The binder, a nanobody, covers a patch of strands, loops and helix on a SnoaL-like protein from Nonomuraea. Every structure and every effect on binding described here is computed rather than measured.

Target sequence: MTTRDLFDRQLAAIAGQDLEALLAQYHDDATVVRFDRVARGPAEIRELFTAYLSAKPQVDEIVSLQVTDDVIFYNAVMTIGGNRVTTYGTLVVRDGRVWRQTAAALPVT

Starting nanobody: QVQLVEYGGGSVQAGGYLRLSCVASGSTSNIYQMGWYRQAPGKERELVASIISDGSTKYADSVKGRFTISRDNAKNTVYLQMNSLKPEDTAVYYCAAVKYLNLFDPYWGQGTQVTVSS

Here is the predicted structure of the unmutated complex.
Amino acid sequence: MTTRDLFDRQLAAIAGQDLEALLAQYHDDATVVRFDRVARGPAEIRELFTAYLSAKPQVDEIVSLQVTDDVIFYNAVMTIGGNRVTTYGTLVVRDGRVWRQTAAALPVT
Amino acid sequence: QVQLVEYGGGSVQAGGYLRLSCVASGSTSNIYQMGWYRQAPGKERELVASIISDGSTKYADSVKGRFTISRDNAKNTVYLQMNSLKPEDTAVYYCAAVKYLNLFDPYWGQGTQVTVSS
């Protein structure tokens, strides 16, 4: 599985509202970092993505995507909780799974 | 972390009124939007009203002209004035807040029950 394949699986899991498919992509000691939330390890990441999927995120457009052997950096327009947002995120891949992730979501005006 | 506490729920007769309030505490700087959602049994949670940082408001069609959202920034409090209540307004009402740079999912309150009898 390539690093690009992992990104495509992320998109599919979000589109399908599939929490378990999303969580399966994360390393056992993964950390997800947002500006005012940090999730460390499987239990906290499950809580983070349970809340995220409850807001029914929809990817409207991938504006920019850069992929290296082990890093994904994206900019996407999404609809989350009825708000149109622009998102930026980085995923760092280790052993075929997300090891570190950052993300931000800002309003589109 | 933002904590949200709702007040003002209760039971009223159709045609009555209630005023809900929601007090935000914790890290309340950079709140972009506050609002009210409701969920009736067996239904999905739906937006009722929201107010963003510039004062702009949004309302569900079913409550326009009857409900008014307002905000007191000094008290980190949002209000929902509910007039001309109908039995179909019966639901648990949830306060929600989202912060700048973090519009992934709202912080939620625990909810307050509103019951409107015919």

Numbering runs sequentially along each chain, not by an antibody scheme. The nanobody's CDR3 loop lies along the target strand from Ala103 to Pro107 and reaches target Arg34, Phe35, Asp36 and Arg37. Changes are always in the binder, and residues are the binder's unless marked as the target's. Each variant is built on and compared with the incumbent, the best design so far.

## Variant 1

Problem: Does L101M+F104Y+D105Y impair predicted binding?

Solution: Yes, severely. No reliable pose emerges, so the new contacts are unknown. Tyr105 gives up the charge that pairs Asp105 with target Arg34 and Arg37, a plausible cost, but no change is tested alone.

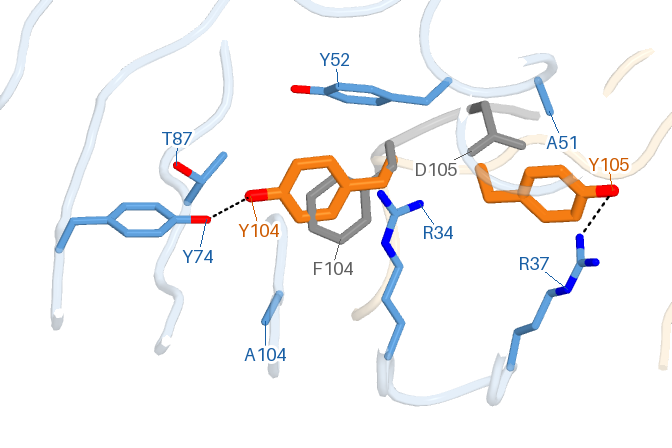
F104Y and D105Y near target Arg34, Arg37 and Tyr52, with old side chains gray, new ones orange and target residues blue. In every panel, a dashed line is a polar contact in that particular model; some don't hold up in repeat predictions, and the text doesn't count them.

## Variant 2

Problem: Could L103M weaken the interaction?

Solution: Unlikely; it is predicted to strengthen it greatly. Met103 keeps leucine's backbone hydrogen bond to target Ala105 and its packing on target Val85 and Ala105 through Pro107, and also reaches target Asn83. A longer, flexible chain probably fits this surface better. Elsewhere, Glu44 gains a salt bridge to target Lys56. This variant becomes the incumbent.

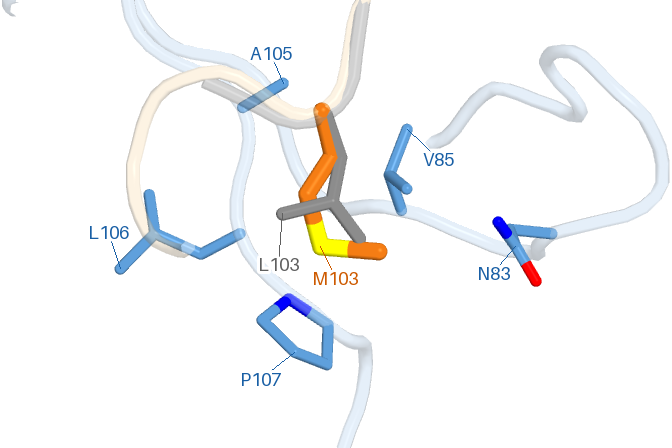
L103M beside target Asn83, Val85 and Pro107.

## Variant 3

Problem: How does predicted binding shift, if at all, with Y32S+L101I+M103F?

Solution: It shifts far downward, and the binder cannot be placed with confidence. In the incumbent, Tyr32 (CDR1) rests on target Pro107, while Leu101 and Met103 grip the target strand. Any of these contacts may suffer.

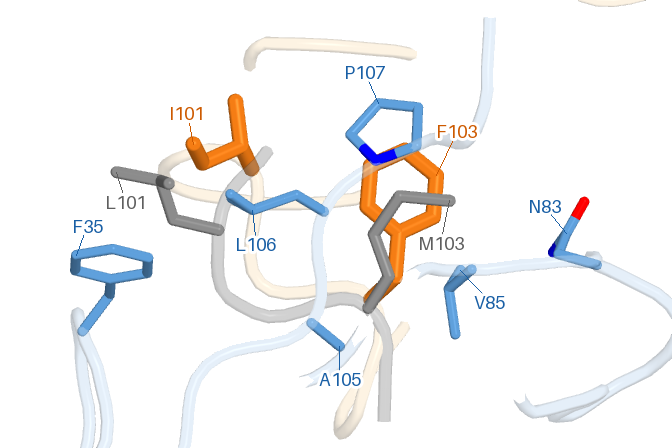
M103F and L101I near target Phe35, Val85 and Leu106.

## Variant 4

Problem: Does Y100W+F104R+P106Y impair predicted binding?

Solution: Yes, heavily, leaving no trustworthy pose. Tyr100 normally lies against target Pro107 and Phe104 against target Arg34 and Tyr52. Arg104 might repel that arginine, though the other changes could equally be responsible.

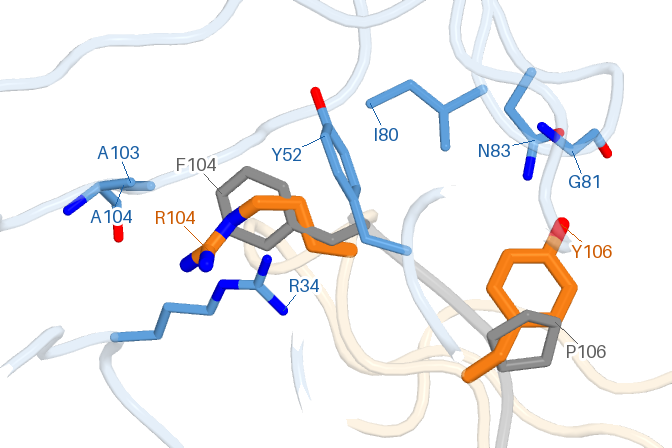
F104R and P106Y, laid onto the earlier design's pose, near target Arg34, Tyr52 and Ile80.

## Variant 5

Problem: Could D105E weaken the interaction?

Solution: Unlikely; predicted binding stays similar. Like aspartate, Glu105 forms salt bridges with target Arg34 and Arg37 and touches target Ala51 and Tyr52. The longer acid seems tolerated, although Lys99 loses its salt bridge to target Asp36. The incumbent keeps Asp105.

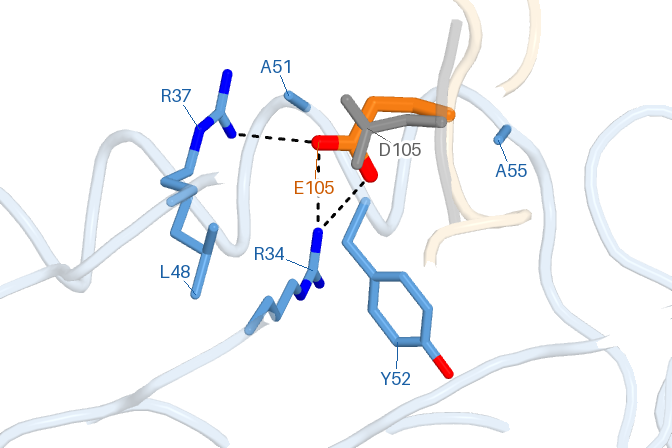
D105E beside target Arg34 and Arg37.

## Variant 6

Problem: How does predicted binding shift with Y107K?

Solution: It shifts downward. Tyr107 lies against target Asp36 and hydrogen-bonds to it, whereas Lys107 finds no lasting partner, perhaps because target Arg37 puts a like charge nearby. The salt bridges from Lys99 to target Asp36 and Asp105 to target Arg37 also disappear.

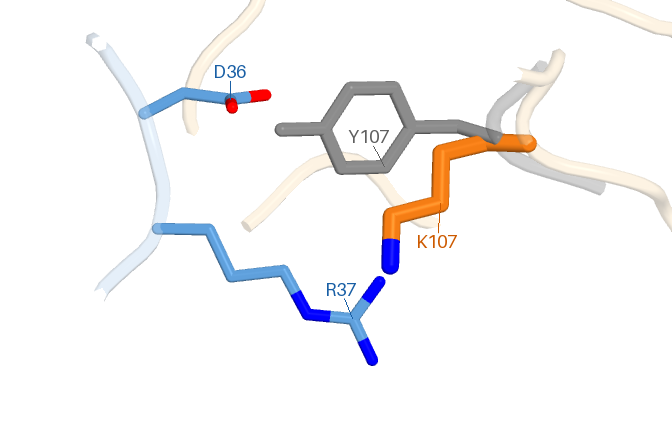
Y107K beside target Asp36 and Arg37.

## Variant 7

Problem: Does Q33H+K99S+L101K impair predicted binding?

Solution: Yes, greatly, and the pose becomes uncertain. Ser99 cannot form a salt bridge with target Asp36, and Lys101 brings charge where leucine meets the nonpolar target Phe35 and Leu106. Gln33, which hydrogen-bonds to target Asn83, is also replaced, so the cause is unresolved.

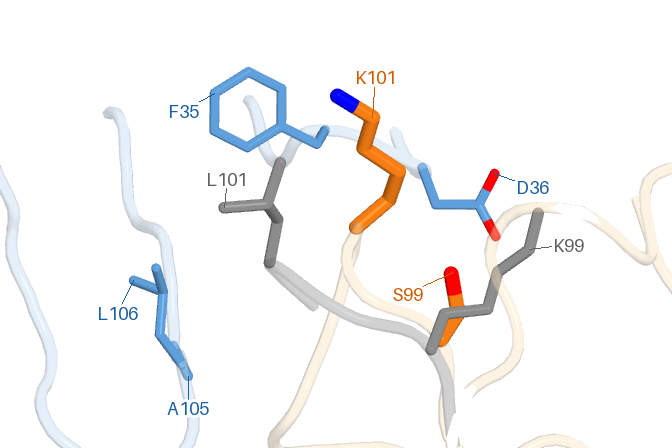
L101K and K99S, laid onto the earlier design's pose, near target Phe35, Asp36 and Leu106.

## Variant 8

Problem: Could F104L weaken the interaction?

Solution: Yes, a large loss is predicted. Leu104 still meets target Arg34, Tyr52 and Ala105 but no longer reaches target Ala103 and Ala104. Asn102 loses its backbone bond to target Ala105, and salt bridges to target Asp36 and Arg37 break. Leucine apparently gives up the ring's packing without offering anything in exchange.

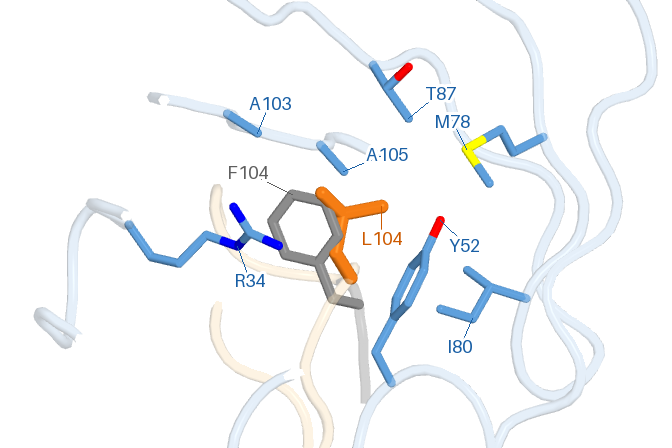
F104L among target Arg34, Tyr52 and Ala103.

## Variant 9

Problem: How does predicted binding shift with L101I?

Solution: It drops sharply. Ile101 touches target Phe35 and Asp36 but loses target Leu106, and neither it nor Asn102 keeps its backbone bond to target Ala105. Isoleucine branches next to the backbone, which may disturb the pairing of loop and strand.

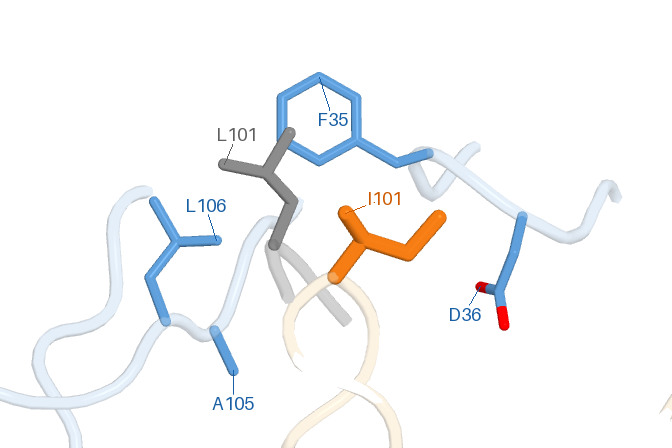
L101I near target Phe35, Ala105 and Leu106.

## Variant 10

Problem: Does F104Y+D105N+Y107F impair predicted binding?

Solution: Yes, substantially, with no dependable pose to inspect. Asn105 lacks the charge that attracts target Arg34 and Arg37, and Phe107 lacks a hydroxyl to offer target Asp36. Either loss could matter, as could the hydroxyl added at 104.

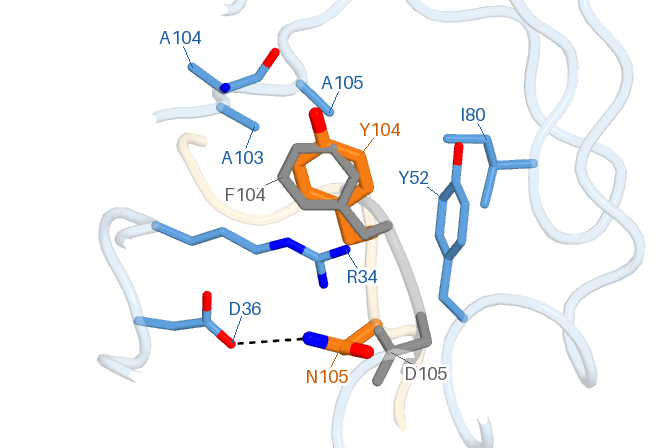
F104Y and D105N near target Arg34, Asp36 and Tyr52.

## Variant 11

Problem: Could L101H weaken the interaction?

Solution: Yes, it likely lowers predicted binding. His101 retains leucine's contacts with target Phe35, Ala105 and Leu106, so these do not explain the decline. A polar ring may suit this nonpolar spot less well. Nearby, Phe104 gains packing while Asn102 and Asp105 lose some.

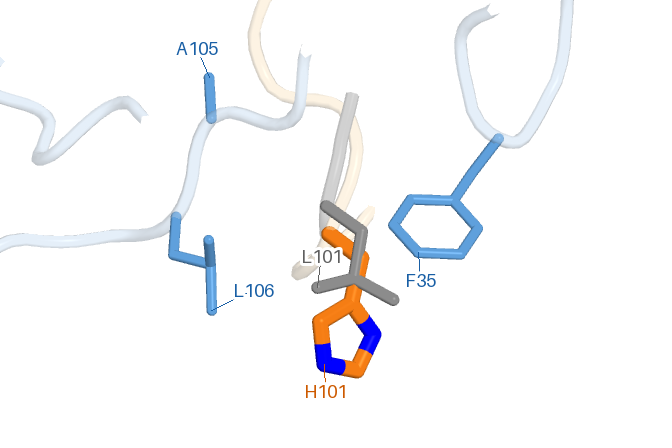
L101H beside target Phe35 and Leu106.

## Variant 12

Problem: How does predicted binding shift with P106F?

Solution: It shifts upward. Pro106 only grazes target Arg37, whereas Phe106 settles against target Ala55, Ile80 and Gly81. The ring probably helps by covering a nonpolar patch that proline leaves unused. This variant becomes the incumbent.

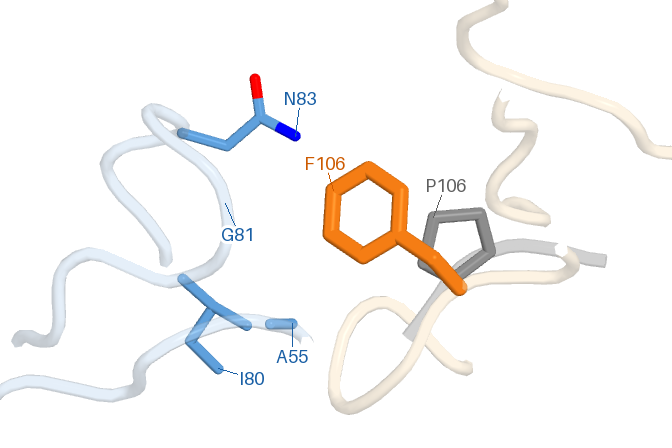
P106F beside target Ala55, Ile80 and Gly81.

## Variant 13

Problem: Does Q33S+Y100T+F106R impair predicted binding?

Solution: Yes, severely. Ser33 loses the hydrogen bond to target Asn83, while Thr100 still touches target Pro107. Arg106 bonds to the backbone of target Gly81 but abandons target Ala55 and Ile80. That lost packing is a plausible contributor, though it is not isolated.

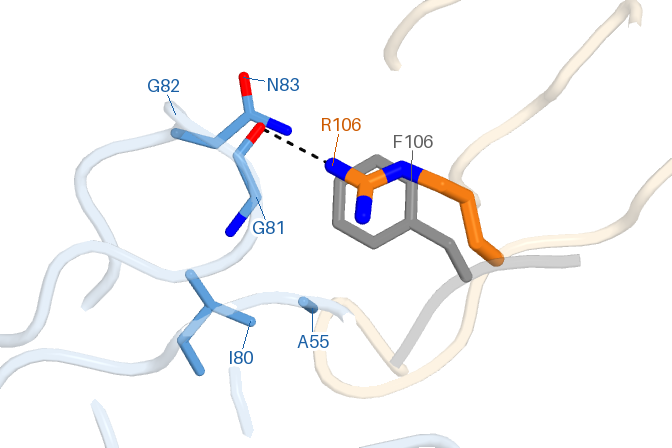
F106R near target Ala55, Ile80 and Gly81.

## Variant 14

Problem: Could Q33E+M103I+F106H weaken the interaction?

Solution: Yes, the predicted loss is large. Glu33 and Ile103 keep their predecessors' partners, but His106 has no stable hold on the target. This again suggests that packing at 106 matters, although the new charge at 33 or branching at 103 may also cost something.

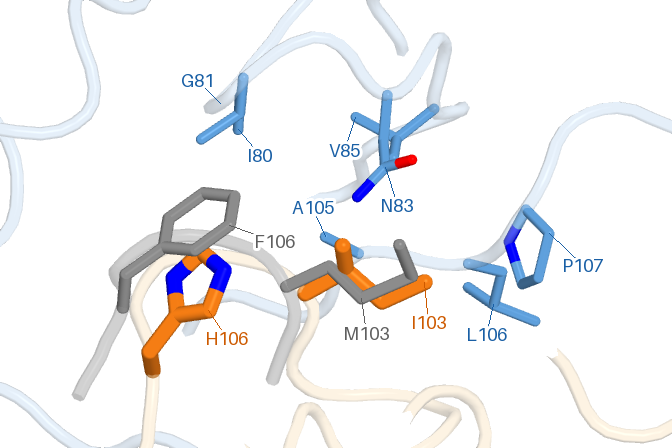
M103I and F106H near target Ile80, Gly81 and Val85.

## Variant 15

Problem: How does predicted binding shift with F104Y+D105E+F106Y?

Solution: It shifts downward. Tyr104 adds a hydrogen bond to the backbone of target Ala104, and Tyr106 adds bonds to target Ile80, Gly81 and Asn83. However, Tyr106 stops packing on target Ile80, and Glu105 pairs with target Arg37 but not Arg34. The new bonds may not repay these losses.

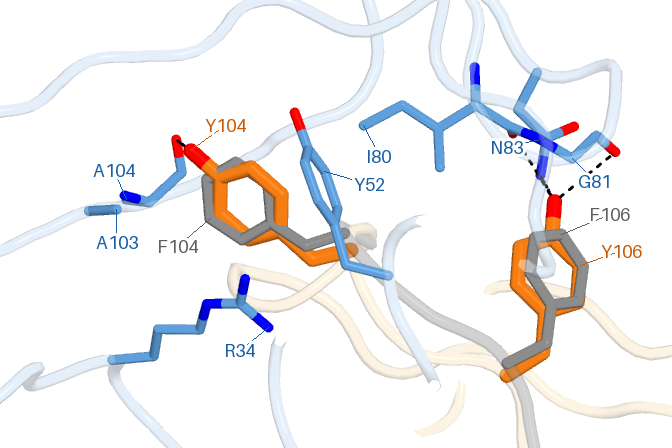
F104Y and F106Y near target Ile80, Asn83 and Ala104.

## Variant 16

Problem: Does Q33L+N102S+F104D impair predicted binding?

Solution: No, it improves it. Leu33 loses the hydrogen bond to target Asn83. Ser102 makes a backbone bond to target Ala105, which Asn102 lacks in the incumbent. Asp104 packs less widely than phenylalanine but gains a salt bridge and a backbone hydrogen bond to target Arg34, compensation that leucine's side chain cannot match. Asp105 now lies near the like-charged target Asp36. No single change can claim the gain, and all pass into the new incumbent.

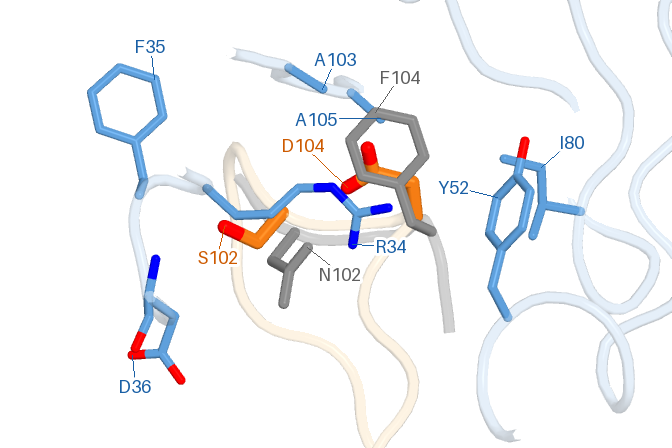
F104D and N102S near target Arg34, Tyr52 and Ala105.

## Variant 17

Problem: Could M103Y weaken the interaction?

Solution: Yes, weaker binding is predicted. Tyr103 keeps the backbone bond to target Ala105 but loses target Leu106, and Tyr32 comes away from target Pro107. The rigid ring seems to fit less well than methionine.

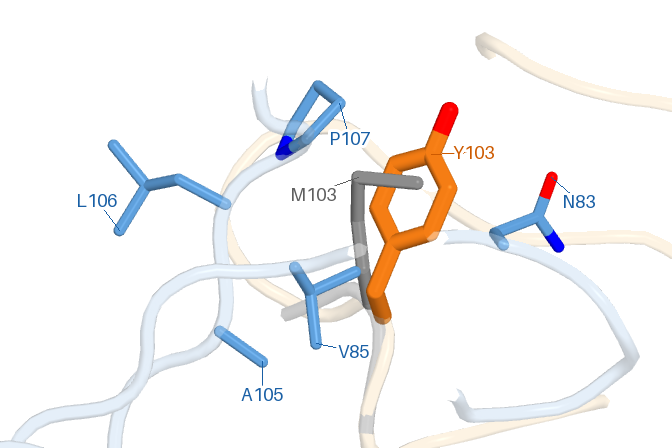
M103Y beside target Val85, Leu106 and Pro107.

## Variant 18

Problem: How does predicted binding shift with Y107E?

Solution: It hardly shifts. Glu107 trades tyrosine's hydrogen bond to target Asp36 for a salt bridge to target Arg37. Ser102 picks up a bond to target Asp36 as Lys99 lets go of it. The exchanges appear to balance, and the incumbent keeps Tyr107.

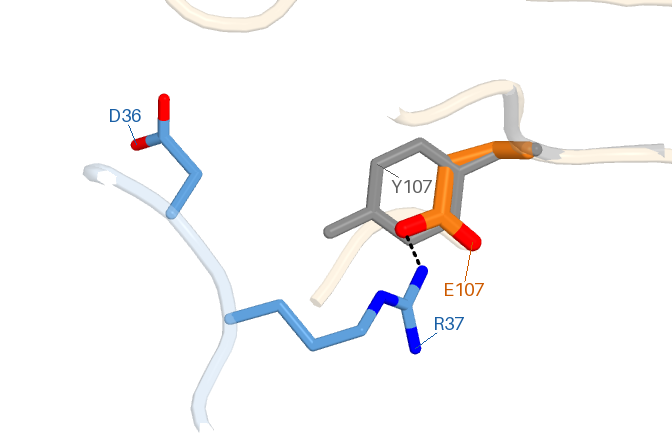
Y107E beside target Asp36 and Arg37.

## Variant 19

Problem: Does S102Y+M103Y+D104E impair predicted binding?

Solution: Yes, greatly. Tyr102 and Tyr103 lose their backbone bonds to target Ala105, and Glu104 packs more widely but has no salt bridge to target Arg34. Tyr32 and Tyr100 also leave target Pro107. Adjacent bulky rings may push the loop off the strand, though the changes act together.

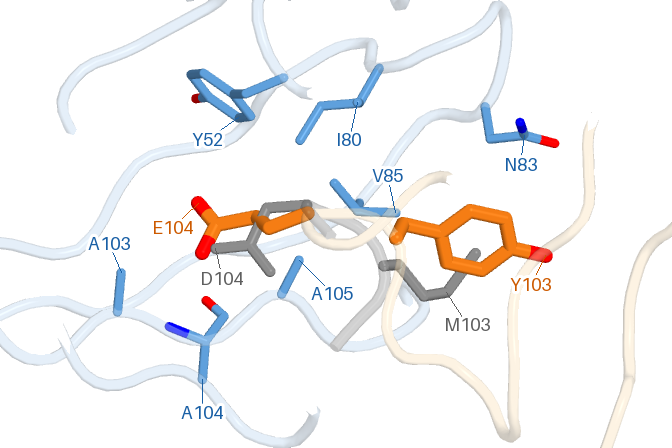
D104E and M103Y near target Tyr52, Val85 and Ala105.

## What this target wants

The best design is variant 16, which carries Q33L+N102S+L103M+F104D+P106F and is predicted to bind far better than the starting nanobody.

Final sequence: QVQLVEYGGGSVQAGGYLRLSCVASGSTSNIYLMGWYRQAPGKERELVASIISDGSTKYADSVKGRFTISRDNAKNTVYLQMNSLKPEDTAVYYCAAVKYLSMDDFYWGQGTQVTVSS

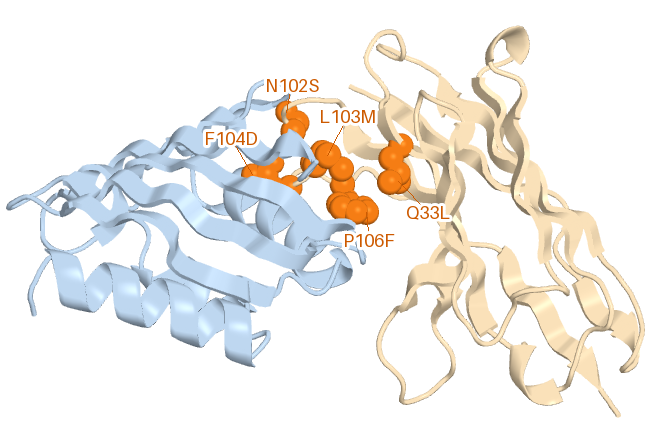
The whole final complex, with the target pale blue, the binder pale orange and side chains that differ from the start as orange spheres.

The predictions favor a CDR3 whose residues 101 to 103 pair their backbone with target Ala105. They prefer leucine at 101 against target Phe35 and Leu106, flexible methionine at 103 against target Asn83 and Val85, and phenylalanine at 106 over target Ala55, Ile80 and Gly81.

Target Arg34 and Arg37 appear to want acidic partners. Aspartate serves at 105, with glutamate comparable when changed alone. Position 104 works with phenylalanine or, alongside Leu33 and Ser102, with aspartate. Position 107 accepts tyrosine or glutamate. Around this core, Lys99 pairs with target Asp36, Tyr32 and Tyr100 cover target Pro107, and framework Tyr37, Glu44 and Trp108 extend the interface.

The predictions argue against isoleucine or histidine at 101, tyrosine at 103, leucine at 104 and lysine at 107. Removing the charge at 105 or putting a polar residue at 106 also looks unfavorable, although that evidence comes only from combined changes.